Scientist: The target is the putative autolysin regulatory protein ArpU: MLLPEIDEKATVKRCKRKLREYPRWREIAHDSAEQKITQEFTFMPRGGSGVNKPVENIAVRRVDALSELEAIEQAVNGLYRPDYRRILIEKYLAYPPQPNWKIAQAIGFERTAFQELLKHSILAFAELYRNGQLVVER

The starting design is a 90-residue minibinder: SSDEDEEDVEELRYILRRIENGELAYIIARAIRAFRRRDKEEAYYYSSRLASILEDLEADGNEGDSEEEKRLARAAMRTARRIIYRLDHQ

Structure prediction before any mutation:
Amino acid sequence: MLLPEIDEKATVKRCKRKLREYPRWREIAHDSAEQKITQEFTFMPRGGSGVNKPVENIAVRRVDALSELEAIEQAVNGLYRPDYRRILIEKYLAYPPQPNWKIAQAIGFERTAFQELLKHSILAFAELYRNGQLVVER
Amino acid sequence: SSDEDEEDVEELRYILRRIENGELAYIIARAIRAFRRRDKEEAYYYSSRLASILEDLEADGNEGDSEEEKRLARAAMRTARRIIYRLDHQ
Repeated sequence: MLLPEIDEKATVKRCKRKLREYPRWREIAHDSAEQKITQEFTFMPRGGSGVNKPVENIAVRRVDALSELEAIEQAVNGLYRPDYRRILIEKYLAYPPQPNWKIAQAIGFERTAFQELLKHSILAFAELYRNGQLVVER
Repeated sequence: SSDEDEEDVEELRYILRRIENGELAYIIARAIRAFRRRDKEEAYYYSSRLASILEDLEADGNEGDSEEEKRLARAAMRTARRIIYRLDHQ
């Protein structure tokens, strides 16, 4: 085999999860109320056990959030196809994220055709994001 | 009414206690906070995020989250929409 086989379904799932993190990273990077973190995190279910970190970690969290925002933005902006960029920006990066039916309508695609285009957009993103870090091989 | 809102917020809390997907749990918790504060803008924002993640979970099919998680997410979306509707018409 000249090229490794890619598990497209697993790769897309990982990429969707990463892209859905973008609004959260944006909140962390821009939320001036982050210094009151114990008040909000004490009654939230844990997505990760470290959400109750000491206050001195706020600057580190902001730096990490900016790094992730930049990594996602660079990968999306690096896509060579304008339609791929538009779809991913509107669905995942926009404020608020736009639903599939609205994006599909705006670009003139039927629902099934849009799903295929979305999949290809995400796979293209997977190749660029942190040099293929999210790609899953068979 | 205010009583209907409180019932729906309690339904969201019930769902939140059973959600294992941390991403969903975070979004639902933020929606609850927005509803309790009567912050319409924030309520729309987190409800939109909930709708978007639900679209992705539904598209993942059998290789995604469990059917129970999807059922809970759909219930959360329906409940959130009821609260949003009342905010818009009250």

What does the site look like?

Colleague: ArpU presents a largely basic surface, including Lys16, Arg20, Arg24 and Lys91, with acidic Glu27 alongside. It also has a proline-rich loop running from Tyr95 to Pro99. The binder meets these mainly through its second and third helices. Every structure and binding outcome here is a prediction, with no experimental measurement behind it.

Scientist: What comes of changing the binder's arginine 49 to methionine?

Colleague: A predicted loss. On helix 3, methionine still rests against the target's Pro23 and Pro97 but cannot make arginine's salt bridge to Glu27. It may offer too little in exchange.

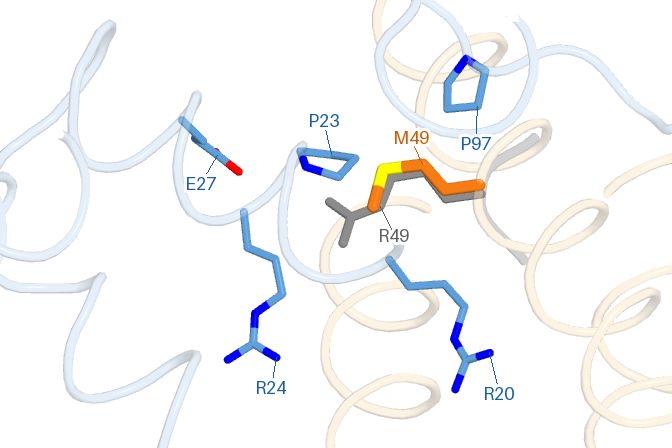
Arginine 49 to methionine, with the old side chain gray, the new one orange and target residues, including Pro23, Glu27 and Pro97, blue. These views use one predicted model apiece and draw its polar contacts as dashes; the text goes by what most predictions agree on, which may be fewer bonds.

Scientist: And serine 52 to aspartate?

Colleague: That mutant is expected to be a far weaker binder. The helix 3 serine only grazes the target's Lys91 and Pro97, and the mutant cannot be placed reliably. Perhaps a larger, charged group does not fit there.

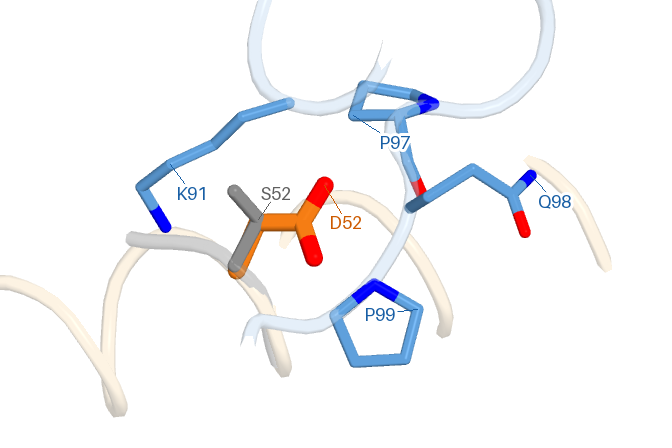
Serine 52 to aspartate, laid onto the earlier design's pose, near target Lys91 and Pro97.

Scientist: What about leucine 16 to valine?

Colleague: Predicted binding is essentially unchanged. Neither side chain on helix 1 keeps contact with ArpU, and the starting design remains the incumbent, the best so far.

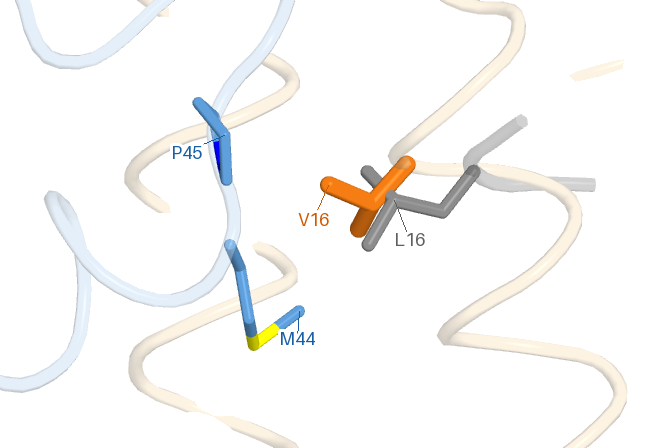
Leucine 16 to valine, with target Met44 and Pro45.

Scientist: Glutamate 23 to phenylalanine?

Colleague: A large predicted loss. The helix 2 glutamate lies against the target's Arg20 and pairs with its charge. The mutant has no dependable docked arrangement, so I can only infer that a bulky, uncharged ring suits this basic patch poorly.

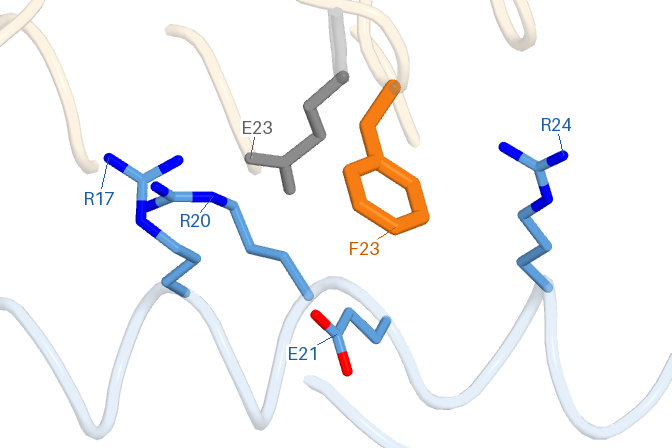
Glutamate 23 to phenylalanine, near target Arg17, Arg20 and Arg24.

Scientist: How does glutamate 55 to aspartate fare?

Colleague: It is predicted to bind far better and becomes the incumbent. This helix 3 position gives up its salt bridge to the target's Lys91 and its contact with Pro99, but keeps a hydrogen bond to the Asn100 backbone. Meanwhile, binder Ser48 gains a hydrogen bond to the target's Pro97 backbone, binder Ala51 meets target Pro99, and the backbone of binder Ser52 bonds to target Lys91. Shortening the acid by one carbon may let the helix settle against the loop.

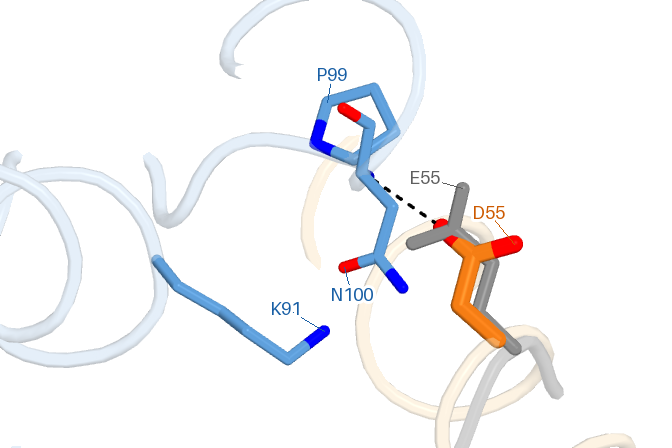
Glutamate 55 to aspartate, beside target Lys91, Pro99 and Asn100.

Scientist: On that design, what about tyrosine 46 to phenylalanine with aspartate 60 to serine?

Colleague: The pair is predicted to bind worse. Both sit on helix 3. Phenylalanine lacks the hydroxyl that bonds to the target's Glu27, and serine loses aspartate's faint contact with target Lys16. Either could be responsible.

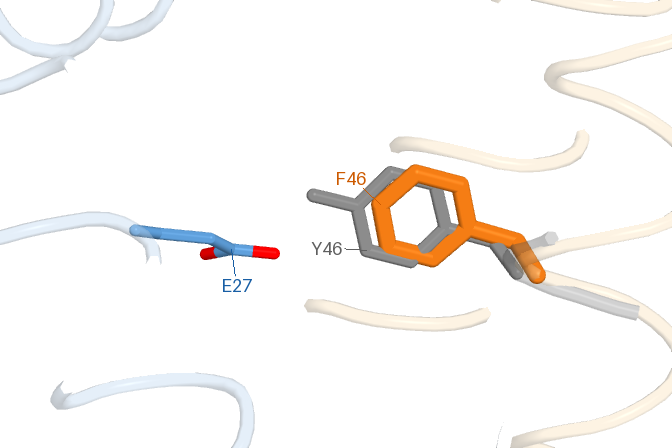
Tyrosine 46 to phenylalanine, beside target Glu27.

Scientist: Tyrosine 45 to glutamate?

Colleague: This is expected to be a weaker binder. The helix 3 tyrosine lies across the target's Tyr95, Pro96 and Pro97. Glutamate hydrogen-bonds to Tyr95, but loses Pro97 and brings negative charge near target Glu27. Reduced packing and repulsion are both plausible costs.

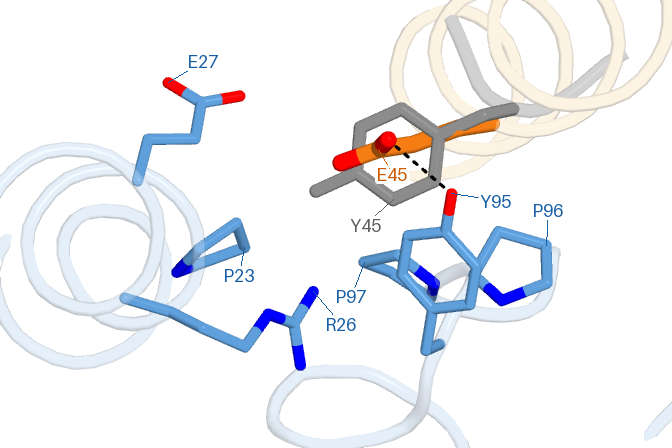
Tyrosine 45 to glutamate, with target Glu27, Tyr95, Pro96 and Pro97.

Scientist: Glutamate 23 to alanine, together with glycine 64 to alanine?

Colleague: The predicted loss is large. Position 23 loses its salt bridge to the target's Arg20, while position 64, in a loop, brushes target Lys13 either way. The binder's Tyr45 and Ser52 also slip off target Pro97. Lost charge or a stiffer loop might matter, but this mutant cannot separate them.

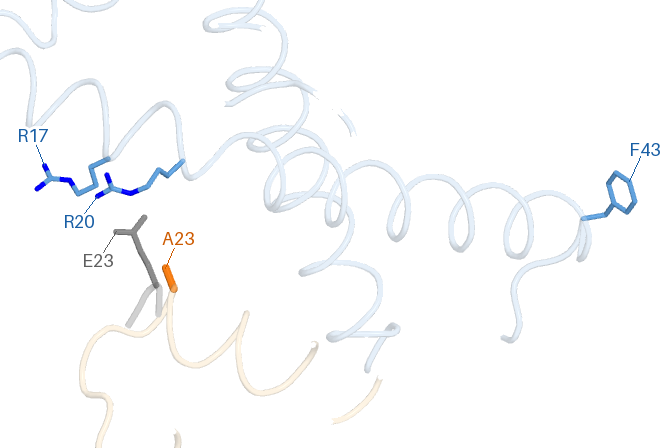
Glutamate 23 to alanine, near target Arg17 and Arg20.

Scientist: What does alanine 59 to aspartate do?

Colleague: It is predicted to bind about as well, so alanine stays. From helix 3, aspartate turns glancing contacts into a salt bridge with the target's Lys16 and a hydrogen bond with Gln115. The cost of shedding water may cancel their benefit.

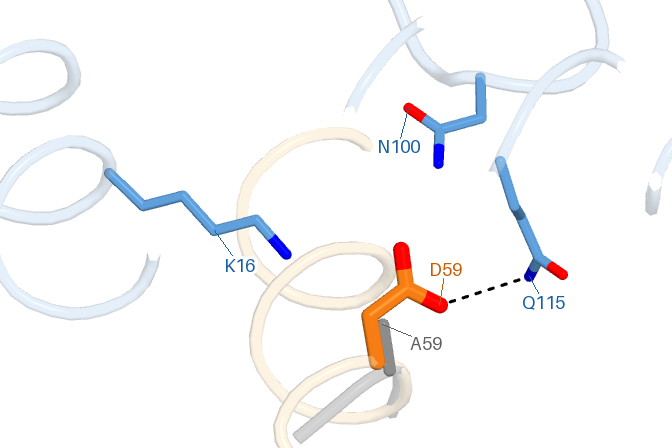
Alanine 59 to aspartate, with target Lys16 and Gln115.

Scientist: Glutamate 23 to aspartate, plus tyrosine 26 to valine?

Colleague: That mutant is predicted to bind far worse. Both helix 2 positions disengage: the acid from the target's Arg20, and position 26 from its packing with target Arg24 and hydrogen bond to Glu27. This pair alone cannot show which matters more.

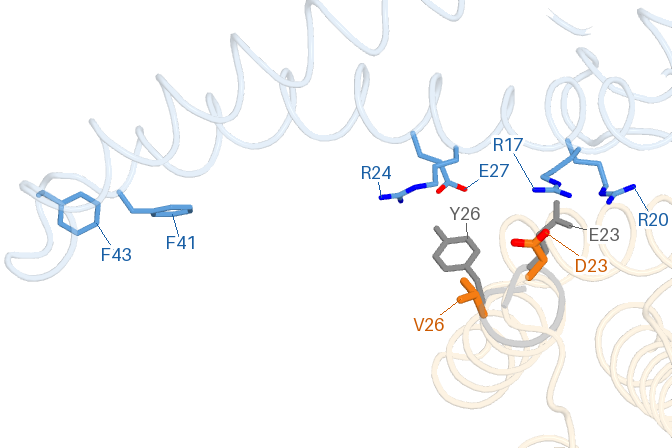
Tyrosine 26 to valine and glutamate 23 to aspartate, near target Arg20, Arg24 and Glu27.

Scientist: And isoleucine 53 to valine?

Colleague: A predicted gain, so Val53 joins Asp55 in the incumbent. The smaller helix 3 side chain still touches the target's Arg20, and the binder's Glu23 regains its packing against that arginine. Trimming a methyl group may give Arg20 more room between them.

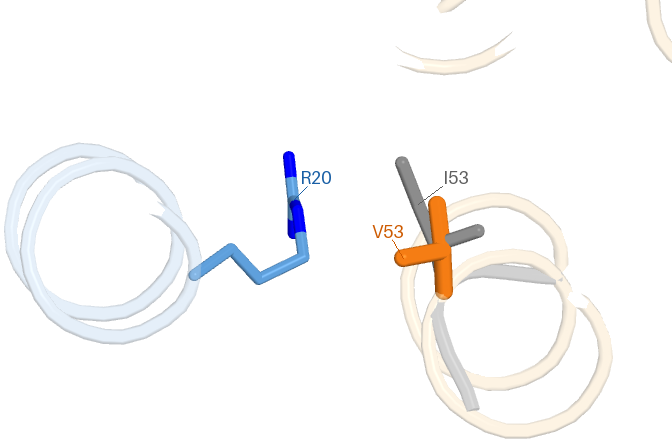
Isoleucine 53 to valine, beside target Arg20.

Scientist: What about alanine 59 to aspartate on this background?

Colleague: Again, no appreciable predicted change. The same bonds form to the target's Lys16 and Gln115, and the substitution is left behind. Extra polar contacts need not improve a design.

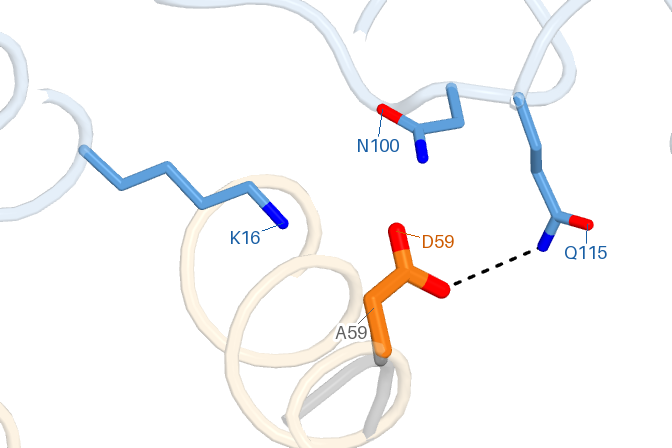
Alanine 59 to aspartate, near target Lys16, Asn100 and Gln115.

Scientist: Valine 9 to alanine with arginine 49 to tryptophan?

Colleague: This is expected to be a stronger binder, and both substitutions carry forward. Tryptophan gives up the salt bridge but spreads over the target's Pro23, Arg24, Glu27 and Pro97. Binder Arg30 now pairs with target Glu27, and binder Asp60 with target Lys16. Position 9, on helix 1, makes no lasting contact, so the ring is the likelier cause, though it is not tested alone.

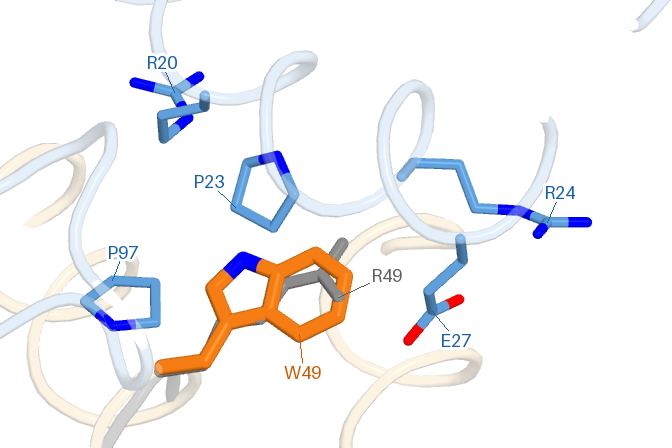
Arginine 49 to tryptophan, with target Pro23, Arg24, Glu27 and Pro97.

Scientist: Aspartate 56 to tyrosine?

Colleague: It brings a large predicted loss. This helix 3 aspartate forms salt bridges with the target's Arg20 and Lys91, hydrogen-bonds to Tyr92 and lies against Lys16. The mutant's placement is uncertain, but a big neutral ring presumably cannot sustain that network.

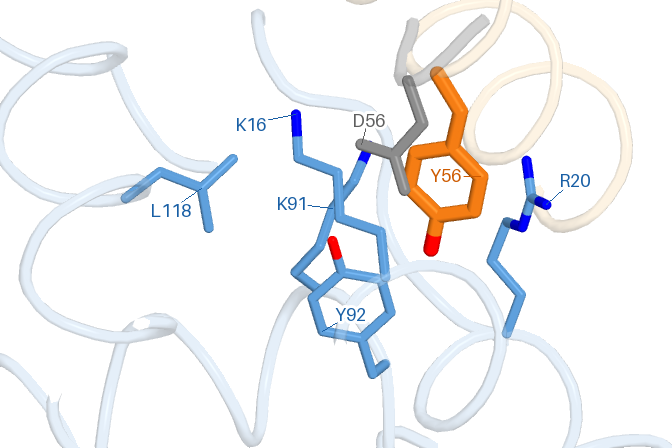
Aspartate 56 to tyrosine, among target Lys16, Arg20, Lys91 and Tyr92.

Scientist: Asparagine 62 to phenylalanine and histidine 89 to asparagine?

Colleague: Predicted binding stays level, and neither is kept. These positions, in a loop and on helix 4 respectively, have no persistent contact with ArpU before or after.

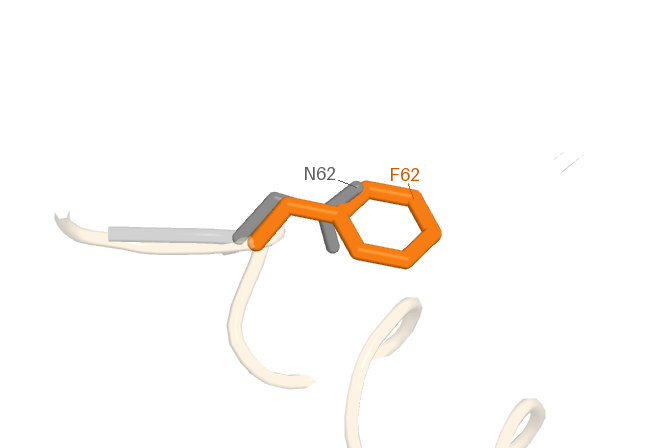
Asparagine 62 to phenylalanine, with no target residue near enough to draw.

Scientist: How about tyrosine 45 to phenylalanine?

Colleague: It is expected to be a comparable binder, so tyrosine stays. The hydrogen bond to the target's Arg26 goes, but the ring still covers Tyr95, Pro96 and Pro97. Alongside the glutamate mutant, this suggests the ring matters more than its hydroxyl.

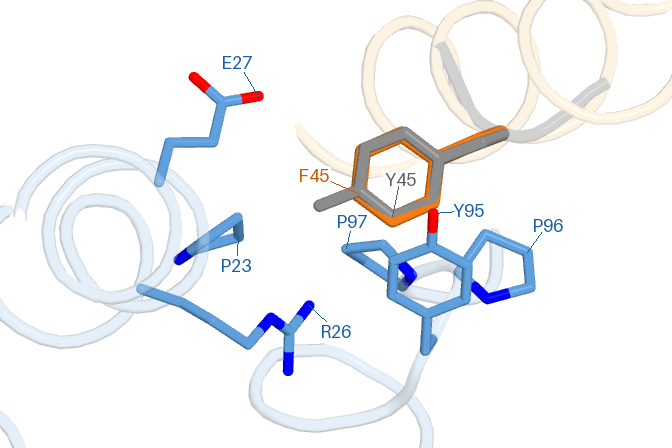
Tyrosine 45 to phenylalanine, with target Arg26, Tyr95, Pro96 and Pro97.

Scientist: Glutamate 23 to aspartate by itself?

Colleague: The prediction hardly moves, and the incumbent stands. Contact with the target's Arg20 disappears, so that salt bridge looks dispensable here, although nearby negative charge may still help. This points toward binder Tyr26 in the earlier paired loss, with the caveat that the background has changed.

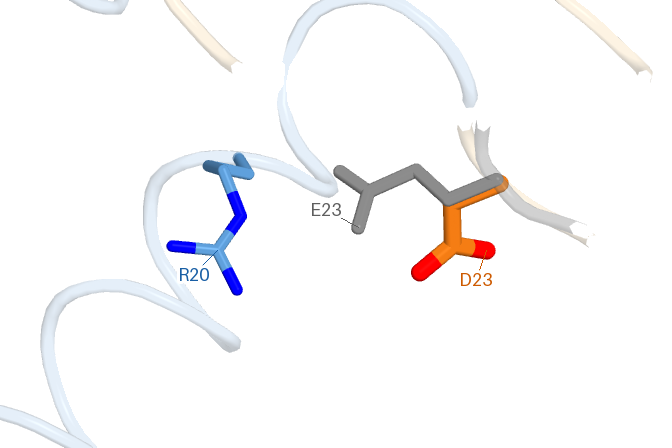
Glutamate 23 to aspartate, beside target Arg20.

Scientist: And tryptophan 49 to tyrosine?

Colleague: It is predicted to bind about equally, and tryptophan remains. Tyrosine keeps the target's Pro23 and Pro97 but lets go of Arg24 and Glu27. Methionine touches those same prolines in an earlier background, so contacts alone do not explain the different outcomes. Flat aromatic faces may simply suit proline rings better.

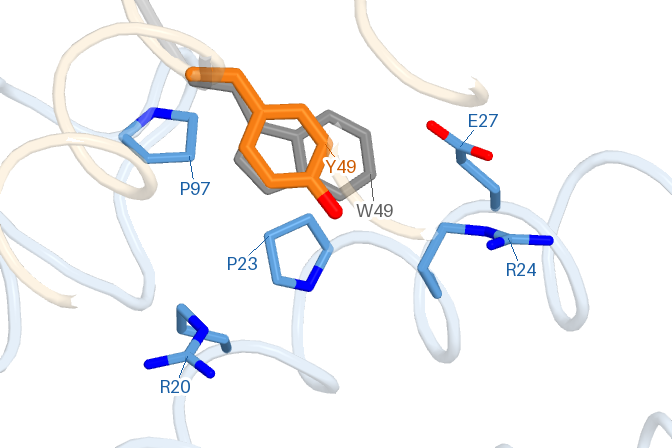
Tryptophan 49 to tyrosine, with target Pro23, Arg24, Glu27 and Pro97.

Scientist: Which design comes out best overall?

Colleague: The one combining glutamate 55 to aspartate, isoleucine 53 to valine, valine 9 to alanine and arginine 49 to tryptophan. Its interface is confidently modelled, and it is predicted to bind far better than the start: SSDEDEEDAEELRYILRRIENGELAYIIARAIRAFRRRDKEEAYYYSSWLASVLDDLEADGNEGDSEEEKRLARAAMRTARRIIYRLDHQ

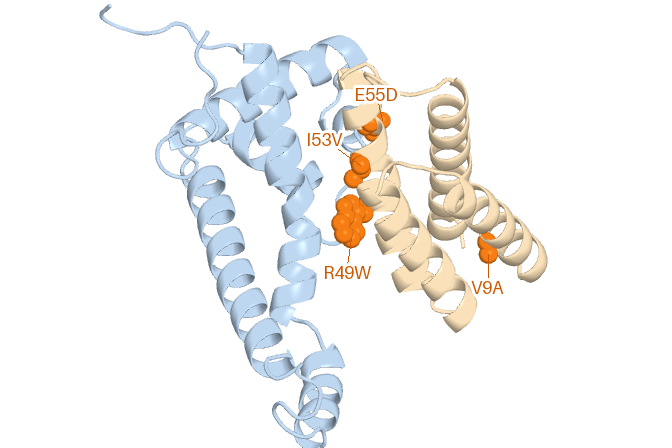
The final complex, with ArpU pale blue, the binder pale orange and side chains that differ from the start as orange spheres.

Scientist: So what does this target want from a binder?

Colleague: The predictions favor a closely fitting helix 3 with short acids: Asp55 against the target's Asn100 backbone, and Asp56 among target Arg20, Lys91 and Tyr92. They favor compact neighbors on the binder, Ser52 and Val53, and aromatic rings over the target's prolines, with tyrosine or phenylalanine at 45 and tryptophan or tyrosine at 49. Either acid serves at binder position 23. Binder Tyr26 and Tyr46, both bonded to target Glu27, seem worth keeping, though that evidence comes from paired substitutions.

They disfavor aspartate at binder position 52, glutamate at 45, methionine at 49 and bulky rings at 23 or 56. Adding polar contacts at 59, or changing only positions away from the interface, brings no predicted gain.